Researcher: I'm starting from a 91-residue minibinder against a helix-turn-helix domain-containing protein from Flammeovirga. Here are the two sequences.

Target: MLNNNLQKIEVIINGTKMIIEDQEKIQSITDIILSDTISEKASVLITSQQAADLLGMSRPTLVKLSDNGKIPFTKNGNRRMYYEKDIRAYQLKREQGAKNIGSLVDLSEDLNLEL
Starting binder: SMADYYIALAKKKGMKNVKLVEKPANMLEAMVNNIIDYVSDVITELEDKYKGSKKMVKFLKKLRKKLIKFLNKKMKKLFKALFKLLYKLDQ

Computed backbone of the complex, before any changes:
């Protein structure tokens, strides 16, 4: 599967002796291209509606959390823009918070405390 | 911070291994602060959901304050109990 894609990408003739390169070099070039695509997505600014959709909340809620300093954002004119990485980081932090409630209850029981 | 307070207390009381307190104290403080952030954010979501009711929004703002105060109070109790246990184990 990968070999078919890699060979087609390097078909261009004309001065490209790179077409004859071995499988390891083809794989390296493919990894660089995929890495650049992944890096570009991670650095892409998304809108508040897109961020809210990723978090499964309303846009007004997302904006309120942002204005309260809970979620990093930048402004492009009047629009709040978000890095996808920051939205994913907030999601993980929030999931950990829900789990930590259970851990706190367990710890309180282990220490024989009433919550 | 509460963790810093109990780390300093361990030193003042001459614990043989102050590191016995350092990691658990930092972990407990981080865990409780993370819970406080989660609860506050959930309350924010509810405030938006019920924004058409001034009574509900007022109640939710009071609830946030009471929950945060409760969690901070419980953090103090947990630190005291944890320190007492860890000090005993160090002896």
């Amino acid at each position: 599967m990968l070999n078919n894609n890699l060979q087609k990408i390097e078909v261009i003739i004309n001065g490209t002796k790179m077409i004859i390169e071995d499988q390891e070099k083809i794989q390296s070039i493919t990894d660089i291209i995929l890495s650049d695509t992944i890096s570009e997505k991670a650095s892409v600014l998304i809108t508040s509606q897109q961020a809210a959709d990723l978090l499964g909340m309303s846009r007004p809620t997302l904006v309120k959390l942002s204005d309260n300093g809970k979620i990093p954002f930048t402004k492009n004119g009047n629009r709040r823009m978000y890095y996808e990485k920051d939205i994913r980081a907030y999601q993980l932090k929030r999931e950990q918070g829900a789990k930590n409630i259970g851990s706190l209850v367990d710890l309180s029981e282990d220490l024989n405390l009433e919550l | 911070s509460m963790a810093d307070y109990y780390i300093a207390l361990a030193k003042k009381k001459g614990m043989k291994n102050v590191k016995l307190v350092e990691k658990p104290a930092n972990m407990l403080e981080a865990m409780v602060n993370n819970i406080i952030d989660y609860v506050s954010d959930v309350i924010t979501e509810l405030e938006d959901k019920y924004k058409g009711s001034k009574k509900m929004v007022k109640f939710l703002k009071k609830l946030r304050k009471k929950l945060i105060k409760f969690l901070n109070k419980k953090m103090k109790k947990l630190f005291k109990a944890l320190f007492k246990l860890l000090y005993k184990l160090d002896q």

How does the starting design sit?

Modeller: Two binder helices do the work. Helix 2 lies along the target's helices, with Met31 and Ile35 on the target's Asn100 and Leu104, and Tyr38 on Arg94, Gly97, Ala98 and Ile101. Asn34 hydrogen-bonds to Asn100 and to the backbone of Lys93 and Gly97. Further along, Asp37 and Asp41 pair with Lys70, Glu45 pairs with Arg94, and Asp48 hydrogen-bonds to Ser58 and Thr61. Helix 3 covers the target's C-terminal end: Leu78 and Ala81 sit among leucines, and Lys74 reaches Glu114 and Leu115. Bear in mind that the structures, and every verdict on binding I give, are computed from models of the complex, not measured.

Researcher: I'm thinking about p.Leu78Glu for the binder. Worth it?

Modeller: Probably not; binding is predicted to fall a long way. Leu78, on helix 3, rests on the target's Leu104, Leu107, Ser108 and Leu113. With Glu78 the model no longer settles on a trustworthy placement, so there are no new contacts to read. The likely reason is a charge put into a greasy pocket. Leu78 stays.

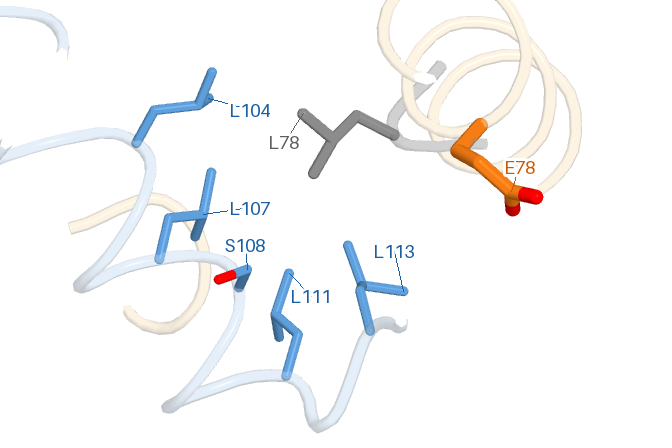
Close-up of p.Leu78Glu, old side chain gray and new one orange, with the target's Leu104, Leu107, Ser108, Leu111 and Leu113 in blue. Each close-up shows one of several predicted models, with close polar atoms joined by dashes; a bond that most other predictions lack is treated as absent in the text.

Researcher: Would the p.Tyr38Leu mutant bind the target less well than the best design so far?

Modeller: Yes, less well, by prediction. Tyr38 is mid-helix 2, against the target's Arg94, Gly97, Ala98 and Ile101. Leu38 keeps Arg94 and Gly97 but loses Ala98 and Ile101. Leucine is smaller and has no aromatic ring, which probably leaves this surface less well covered. Tyr38 stays.

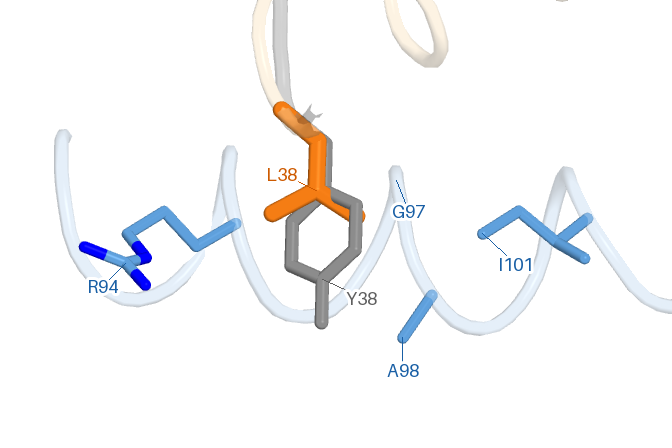
Close-up of p.Tyr38Leu with the target's Arg94, Gly97, Ala98 and Ile101.

Researcher: Relative to the best design so far, is the mutant with p.Val32Thr, p.Ile35Thr and p.Glu45Leu a tighter or a looser binder?

Modeller: Looser, and by a large predicted margin. All three mutations are on helix 2. Val32 only grazes the target's Leu104, and Thr32 loses even that. Thr35 keeps Leu104 but drops Asn100 and Ile101. Leu45 gives up the salt bridge with Arg94 and the contact with Thr61, touching Met57 instead. Less greasy surface and a lost charge pair could both contribute, but the mutations come together, so the blame can't be divided. None is kept.

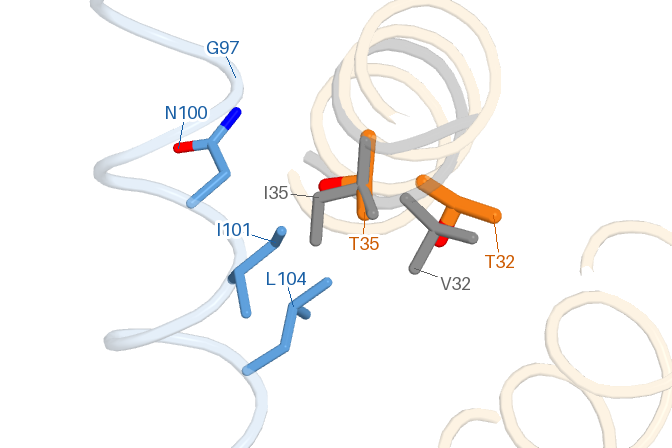
Close-up of p.Ile35Thr and p.Val32Thr with the target's Gly97, Asn100, Ile101 and Leu104.

Researcher: Classify the effect of p.Met31Phe on interface affinity: enhancing, neutral, or detrimental?

Modeller: Detrimental, according to the model. At the start of helix 2, Phe31 touches the same target residues as Met31: Asn100, Ser103 and Leu104. The losses are on helix 3, where Leu78 comes away from Leu104 and Ser108, and Ala81 from Leu113. Perhaps the rigid ring fits less easily beside helix 3 than flexible methionine does. Met31 stays.

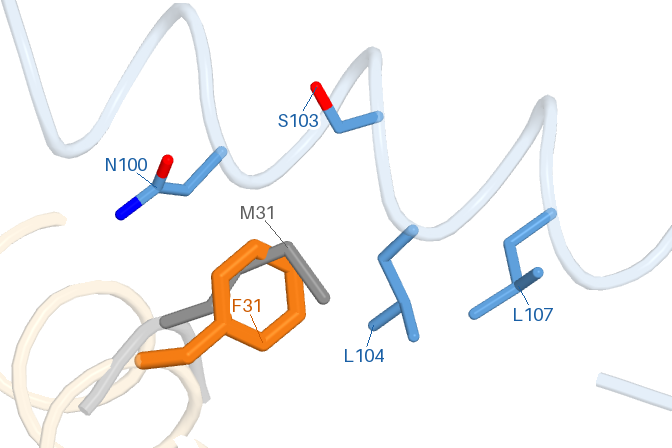
Close-up of p.Met31Phe with the target's Asn100, Ser103, Leu104 and Leu107.

Researcher: I'm thinking about p.Thr44Asp, p.Leu78Phe and p.Ala81Val together. Worth it?

Modeller: Probably not; a large drop in binding is predicted. On helix 2, Asp44 has only slight contact where Thr44 sat firmly on the target's Lys64 and Leu65. On helix 3, Phe78 gains Leu115 but loses Leu107, and Val81 loses Leu111. Asp37 and Asp41 also let go of Lys70. The weaker fit is spread across both helices, and nothing here isolates one cause. All three mutations are dropped.

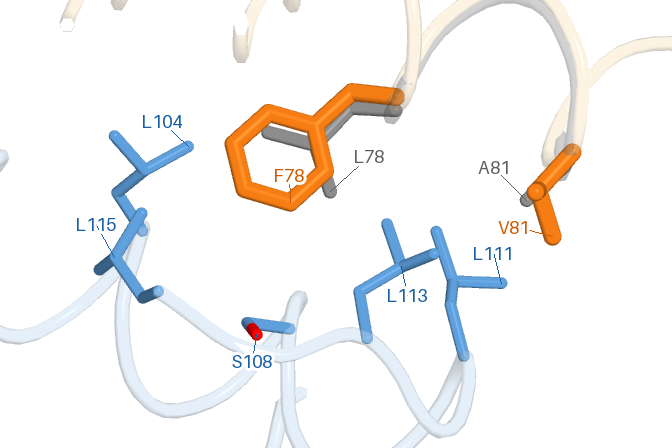
Close-up of p.Leu78Phe and p.Ala81Val, the old binder laid onto the new pose, with the target's Leu104, Ser108, Leu111, Leu113 and Leu115.

Researcher: Would the p.Asp48Glu mutant bind the target less well than the best design so far?

Modeller: No, it is predicted to bind better. Position 48 is near the end of helix 2. Asp48 hydrogen-bonds to the target's Ser58 and Thr61 and touches Pro60; Glu48 lies against Pro60 and Thr61 without those hydrogen bonds. The contacts alone don't explain a gain. Glu48 is carried forward, making this the best design so far.

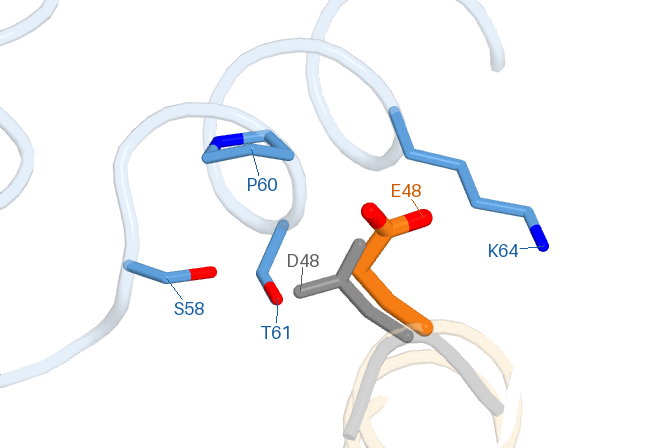
Close-up of p.Asp48Glu with the target's Ser58, Pro60, Thr61 and Lys64.

Researcher: Relative to that design, is the mutant with p.Glu48Gln, p.Phe70Trp and p.Lys74Trp a tighter or a looser binder?

Modeller: Tighter, by prediction. Gln48 trades Pro60 for Lys64 while keeping Thr61. On helix 3, Trp70 settles on the target's Leu115, which Phe70 only grazes. Lys74 hydrogen-bonds to the backbone of Glu114 and touches Leu115; Trp74 keeps Leu115, adds Leu104 and Val105, and both touches and hydrogen-bonds to Ser108. The broad aromatic surface plausibly helps, though no single mutation can claim the gain. All three are carried forward.

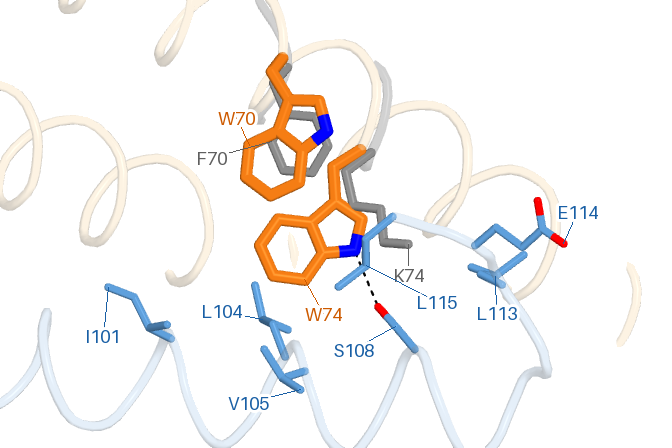
Close-up of p.Lys74Trp and p.Phe70Trp with the target's Ile101, Leu104, Val105, Ser108, Leu113, Glu114 and Leu115.

Researcher: Back to position 78, in this new background. Classify the effect of p.Leu78Glu on interface affinity: enhancing, neutral, or detrimental?

Modeller: Detrimental again in the prediction, though the drop is less severe than in the starting design. This time the binder has a readable pose: Glu78 touches and hydrogen-bonds to the target's Ser108, but loses Leu104, Leu107 and Leu113. One polar contact probably doesn't repay burying a charge among leucines. Leu78 stays.

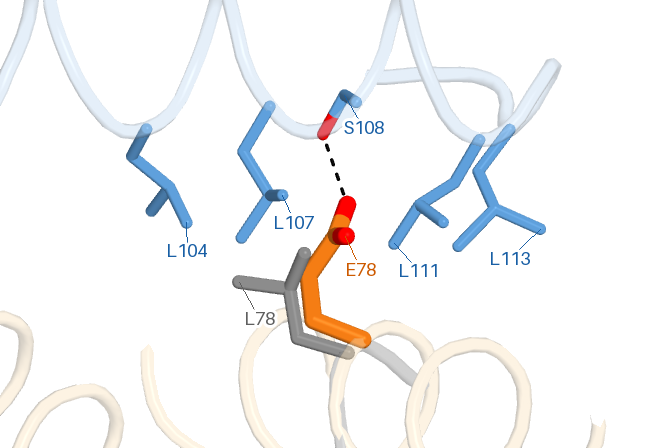
Close-up of p.Leu78Glu in the newer background with the target's Leu104, Leu107, Ser108, Leu111 and Leu113.

Researcher: I'm thinking about p.Glu45Leu on its own. Worth it?

Modeller: Probably not; weaker binding is predicted. Leu45, on helix 2, keeps the target's Thr61 and picks up Met57, but an uncharged side chain can't maintain Glu45's salt bridge with Arg94. Losing that charge pair is the likeliest cost. Glu45 stays.

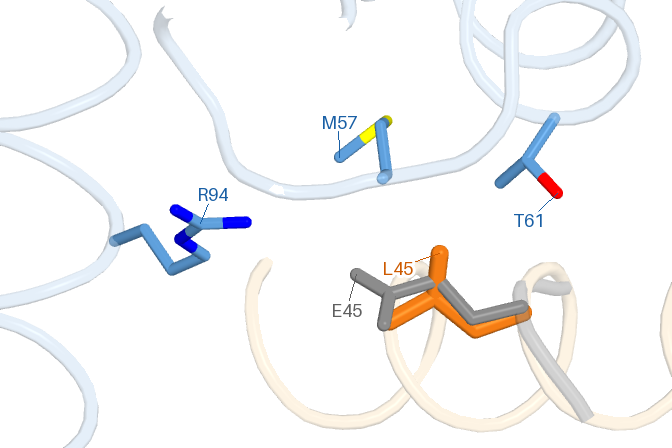
Close-up of p.Glu45Leu with the target's Met57, Thr61 and Arg94.

Researcher: Would the p.Leu78Lys mutant bind the target less well than the best design so far?

Modeller: Yes, much less well, the model suggests. Lys78 holds no steady contact with the target. Nearby, Trp74 loses Val105 and Leu115, and Val32 loses Leu104. As with glutamate, a charge seems badly suited to this leucine-lined site. Leu78 stays.

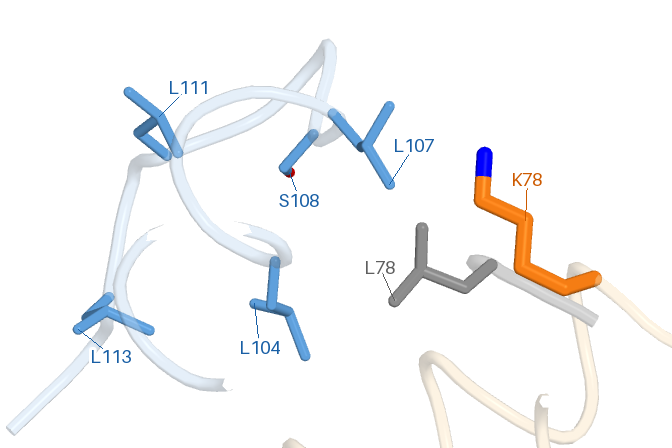
Close-up of p.Leu78Lys with the target's Leu104, Leu107, Ser108, Leu111 and Leu113.

Researcher: Relative to the best design so far, is the p.Asp41Glu mutant a tighter or a looser binder?

Modeller: Looser, with a large predicted loss. Asp41, on helix 2, pairs with the target's Lys70 and hydrogen-bonds to Tyr90. Glu41 keeps Tyr90 but swaps Lys70 for Arg94, and Glu45 loses its own salt bridge with Arg94. The charge is unchanged, so the longer side chain probably upsets the pairing. Asp41 stays.

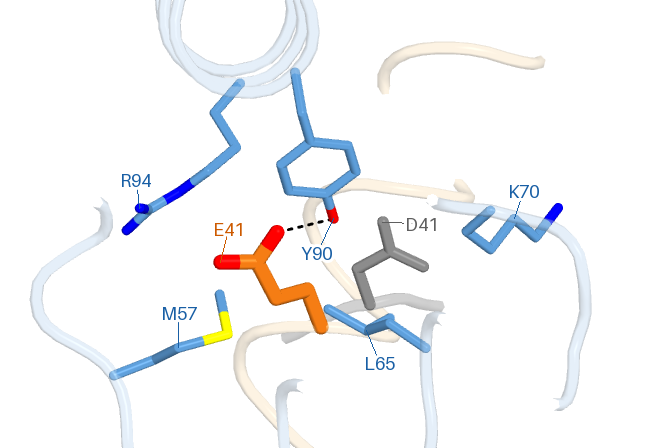
Close-up of p.Asp41Glu with the target's Met57, Leu65, Lys70, Tyr90 and Arg94.

Researcher: Classify the effect of p.Val32Met on interface affinity: enhancing, neutral, or detrimental?

Modeller: Enhancing, by prediction. Oddly, Met32, on helix 2, has less contact with the target's Leu104 than Val32 does, while the binder's Leu28, one turn earlier, now reaches that leucine. That exchange doesn't clearly account for the gain. Met32 is carried forward into the best design so far.

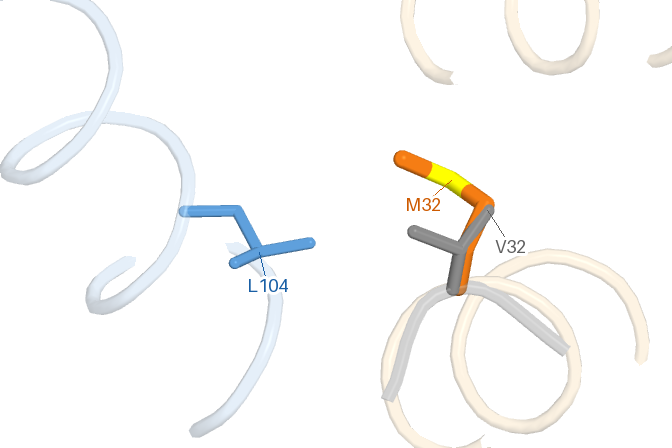
Close-up of p.Val32Met with the target's Leu104.

Researcher: I'm thinking about p.Asp37Glu. Worth it?

Modeller: Not for binding; no real change is expected. Asp37, on helix 2, pairs with the target's Lys70, whereas Glu37 pairs with Lys93. One acid-lysine salt bridge replaces another, which fits a level result. Asp37 stays.

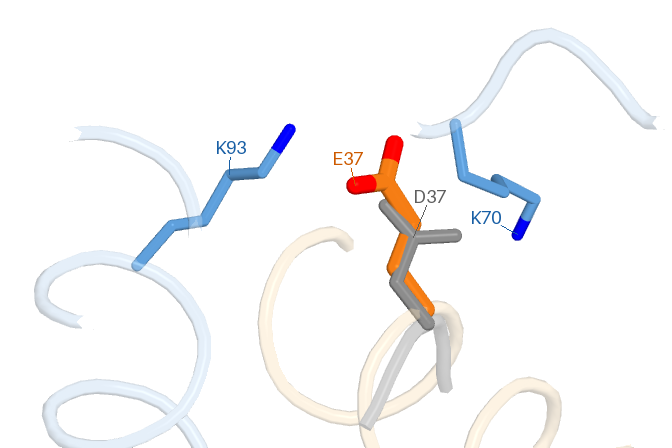
Close-up of p.Asp37Glu with the target's Lys70 and Lys93.

Researcher: Would the mutant with p.Gln48Asp, p.Trp74Gln and p.Leu78Gln bind the target less well than the best design so far?

Modeller: Yes, far less well in the prediction. Asp48 regains hydrogen bonds to Ser58 and Thr61 but loses the Lys64 contact. Gln74 keeps only Leu115 of Trp74's contacts. Gln78 still touches Leu104, Leu107 and Leu113 and adds a hydrogen bond to Ser108. Less aromatic surface at 74 and more polarity at 78 may both hurt, but the shares can't be separated. None is kept.

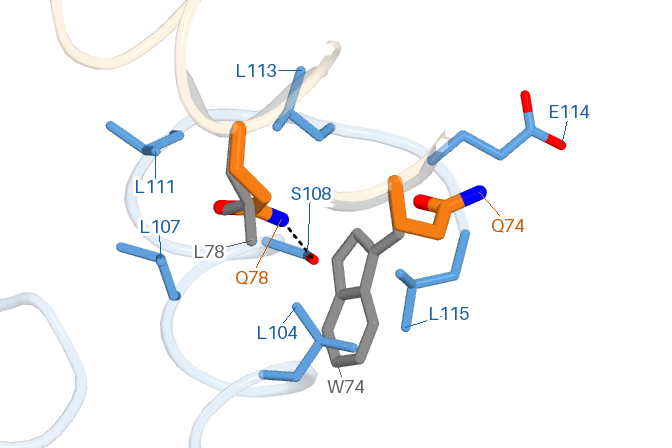
Close-up of p.Leu78Gln and p.Trp74Gln, the old binder laid onto the new pose, with the target's Leu104, Leu107, Ser108, Leu111, Leu113, Glu114 and Leu115.

Researcher: Relative to the best design so far, is the mutant with p.Met32Phe, p.Asp37Glu and p.Trp74Arg a tighter or a looser binder?

Modeller: Looser, according to the model. Phe32 gains firm contact with the target's Leu104, but Leu28 and Leu78 both lose theirs. Glu37 again switches from Lys70 to Lys93. Arg74 hydrogen-bonds to the backbone of Glu114 and keeps Leu115, giving up Leu104, Val105 and Ser108. Lost aromatic surface at 74 is a plausible contributor, not a proven one. All three are dropped.

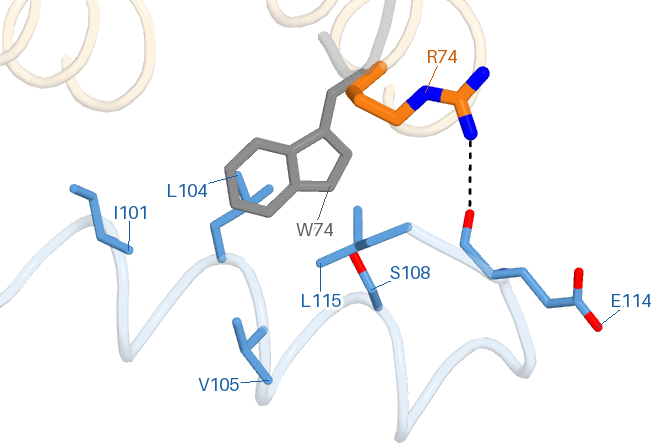
Close-up of p.Trp74Arg with the target's Ile101, Leu104, Val105, Ser108, Glu114 and Leu115.

Researcher: Classify the effect of p.Ile35Thr alone on interface affinity: enhancing, neutral, or detrimental?

Modeller: Detrimental, by prediction. Thr35, central on helix 2, keeps the target's Ile101 but loses Asn100 and Leu104. Asn34 beside it loses its hydrogen bonds to Asn100 and the Gly97 backbone. A smaller, more polar side chain probably fills this greasy site less well. Ile35 stays.

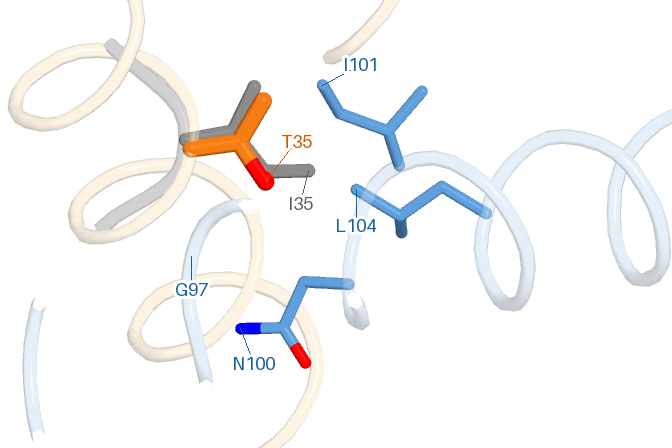
Close-up of p.Ile35Thr with the target's Gly97, Asn100, Ile101 and Leu104.

Researcher: So which design comes out on top, and what does this target want from a binder?

Modeller: The best overall is the starting design plus p.Val32Met, p.Asp48Gln, p.Phe70Trp and p.Lys74Trp, with predicted binding far better than at the start.

Final binder: SMADYYIALAKKKGMKNVKLVEKPANMLEAMMNNIIDYVSDVITELEQKYKGSKKMVKFLKKLRKKLIKWLNKWMKKLFKALFKLLYKLDQ

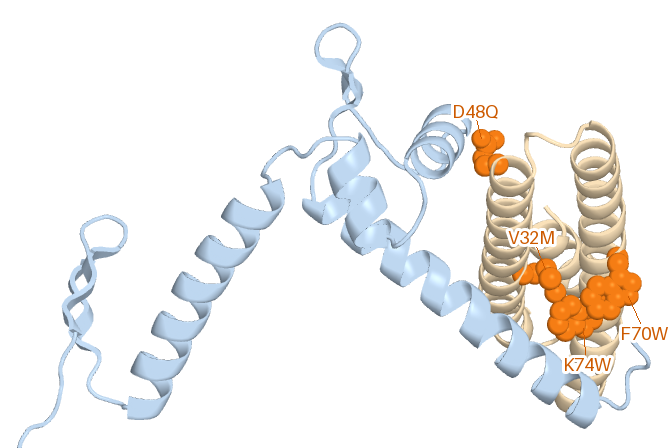
The whole final complex, target pale blue and binder pale orange, with the side chains that differ from the start as orange spheres.

Modeller: The predictions favor a greasy helix 3 against the target's C-terminal leucines. Leucine is the best choice seen at 78: glutamate and lysine each lose out alone, and phenylalanine and glutamine do so in company. Tryptophan at 74 looks useful, and perhaps at 70, though neither is tested alone.

On helix 2, keep isoleucine at 35, tyrosine at 38 and methionine at 31. Methionine also suits 32, for reasons the contacts leave open. Acids should face the target's basic residues: glutamate at 45 for Arg94, and specifically aspartate at 41 for Lys70. At 37, either acid serves. Position 48 improves on going from aspartate to glutamate; glutamine also appears in the best design, but its own effect is unresolved.

What to avoid is charge at 78, loss of the acid at 45, and trimming the greasy contacts at 35 and 38. Whether any of these designs truly binds remains unknown until it is tested.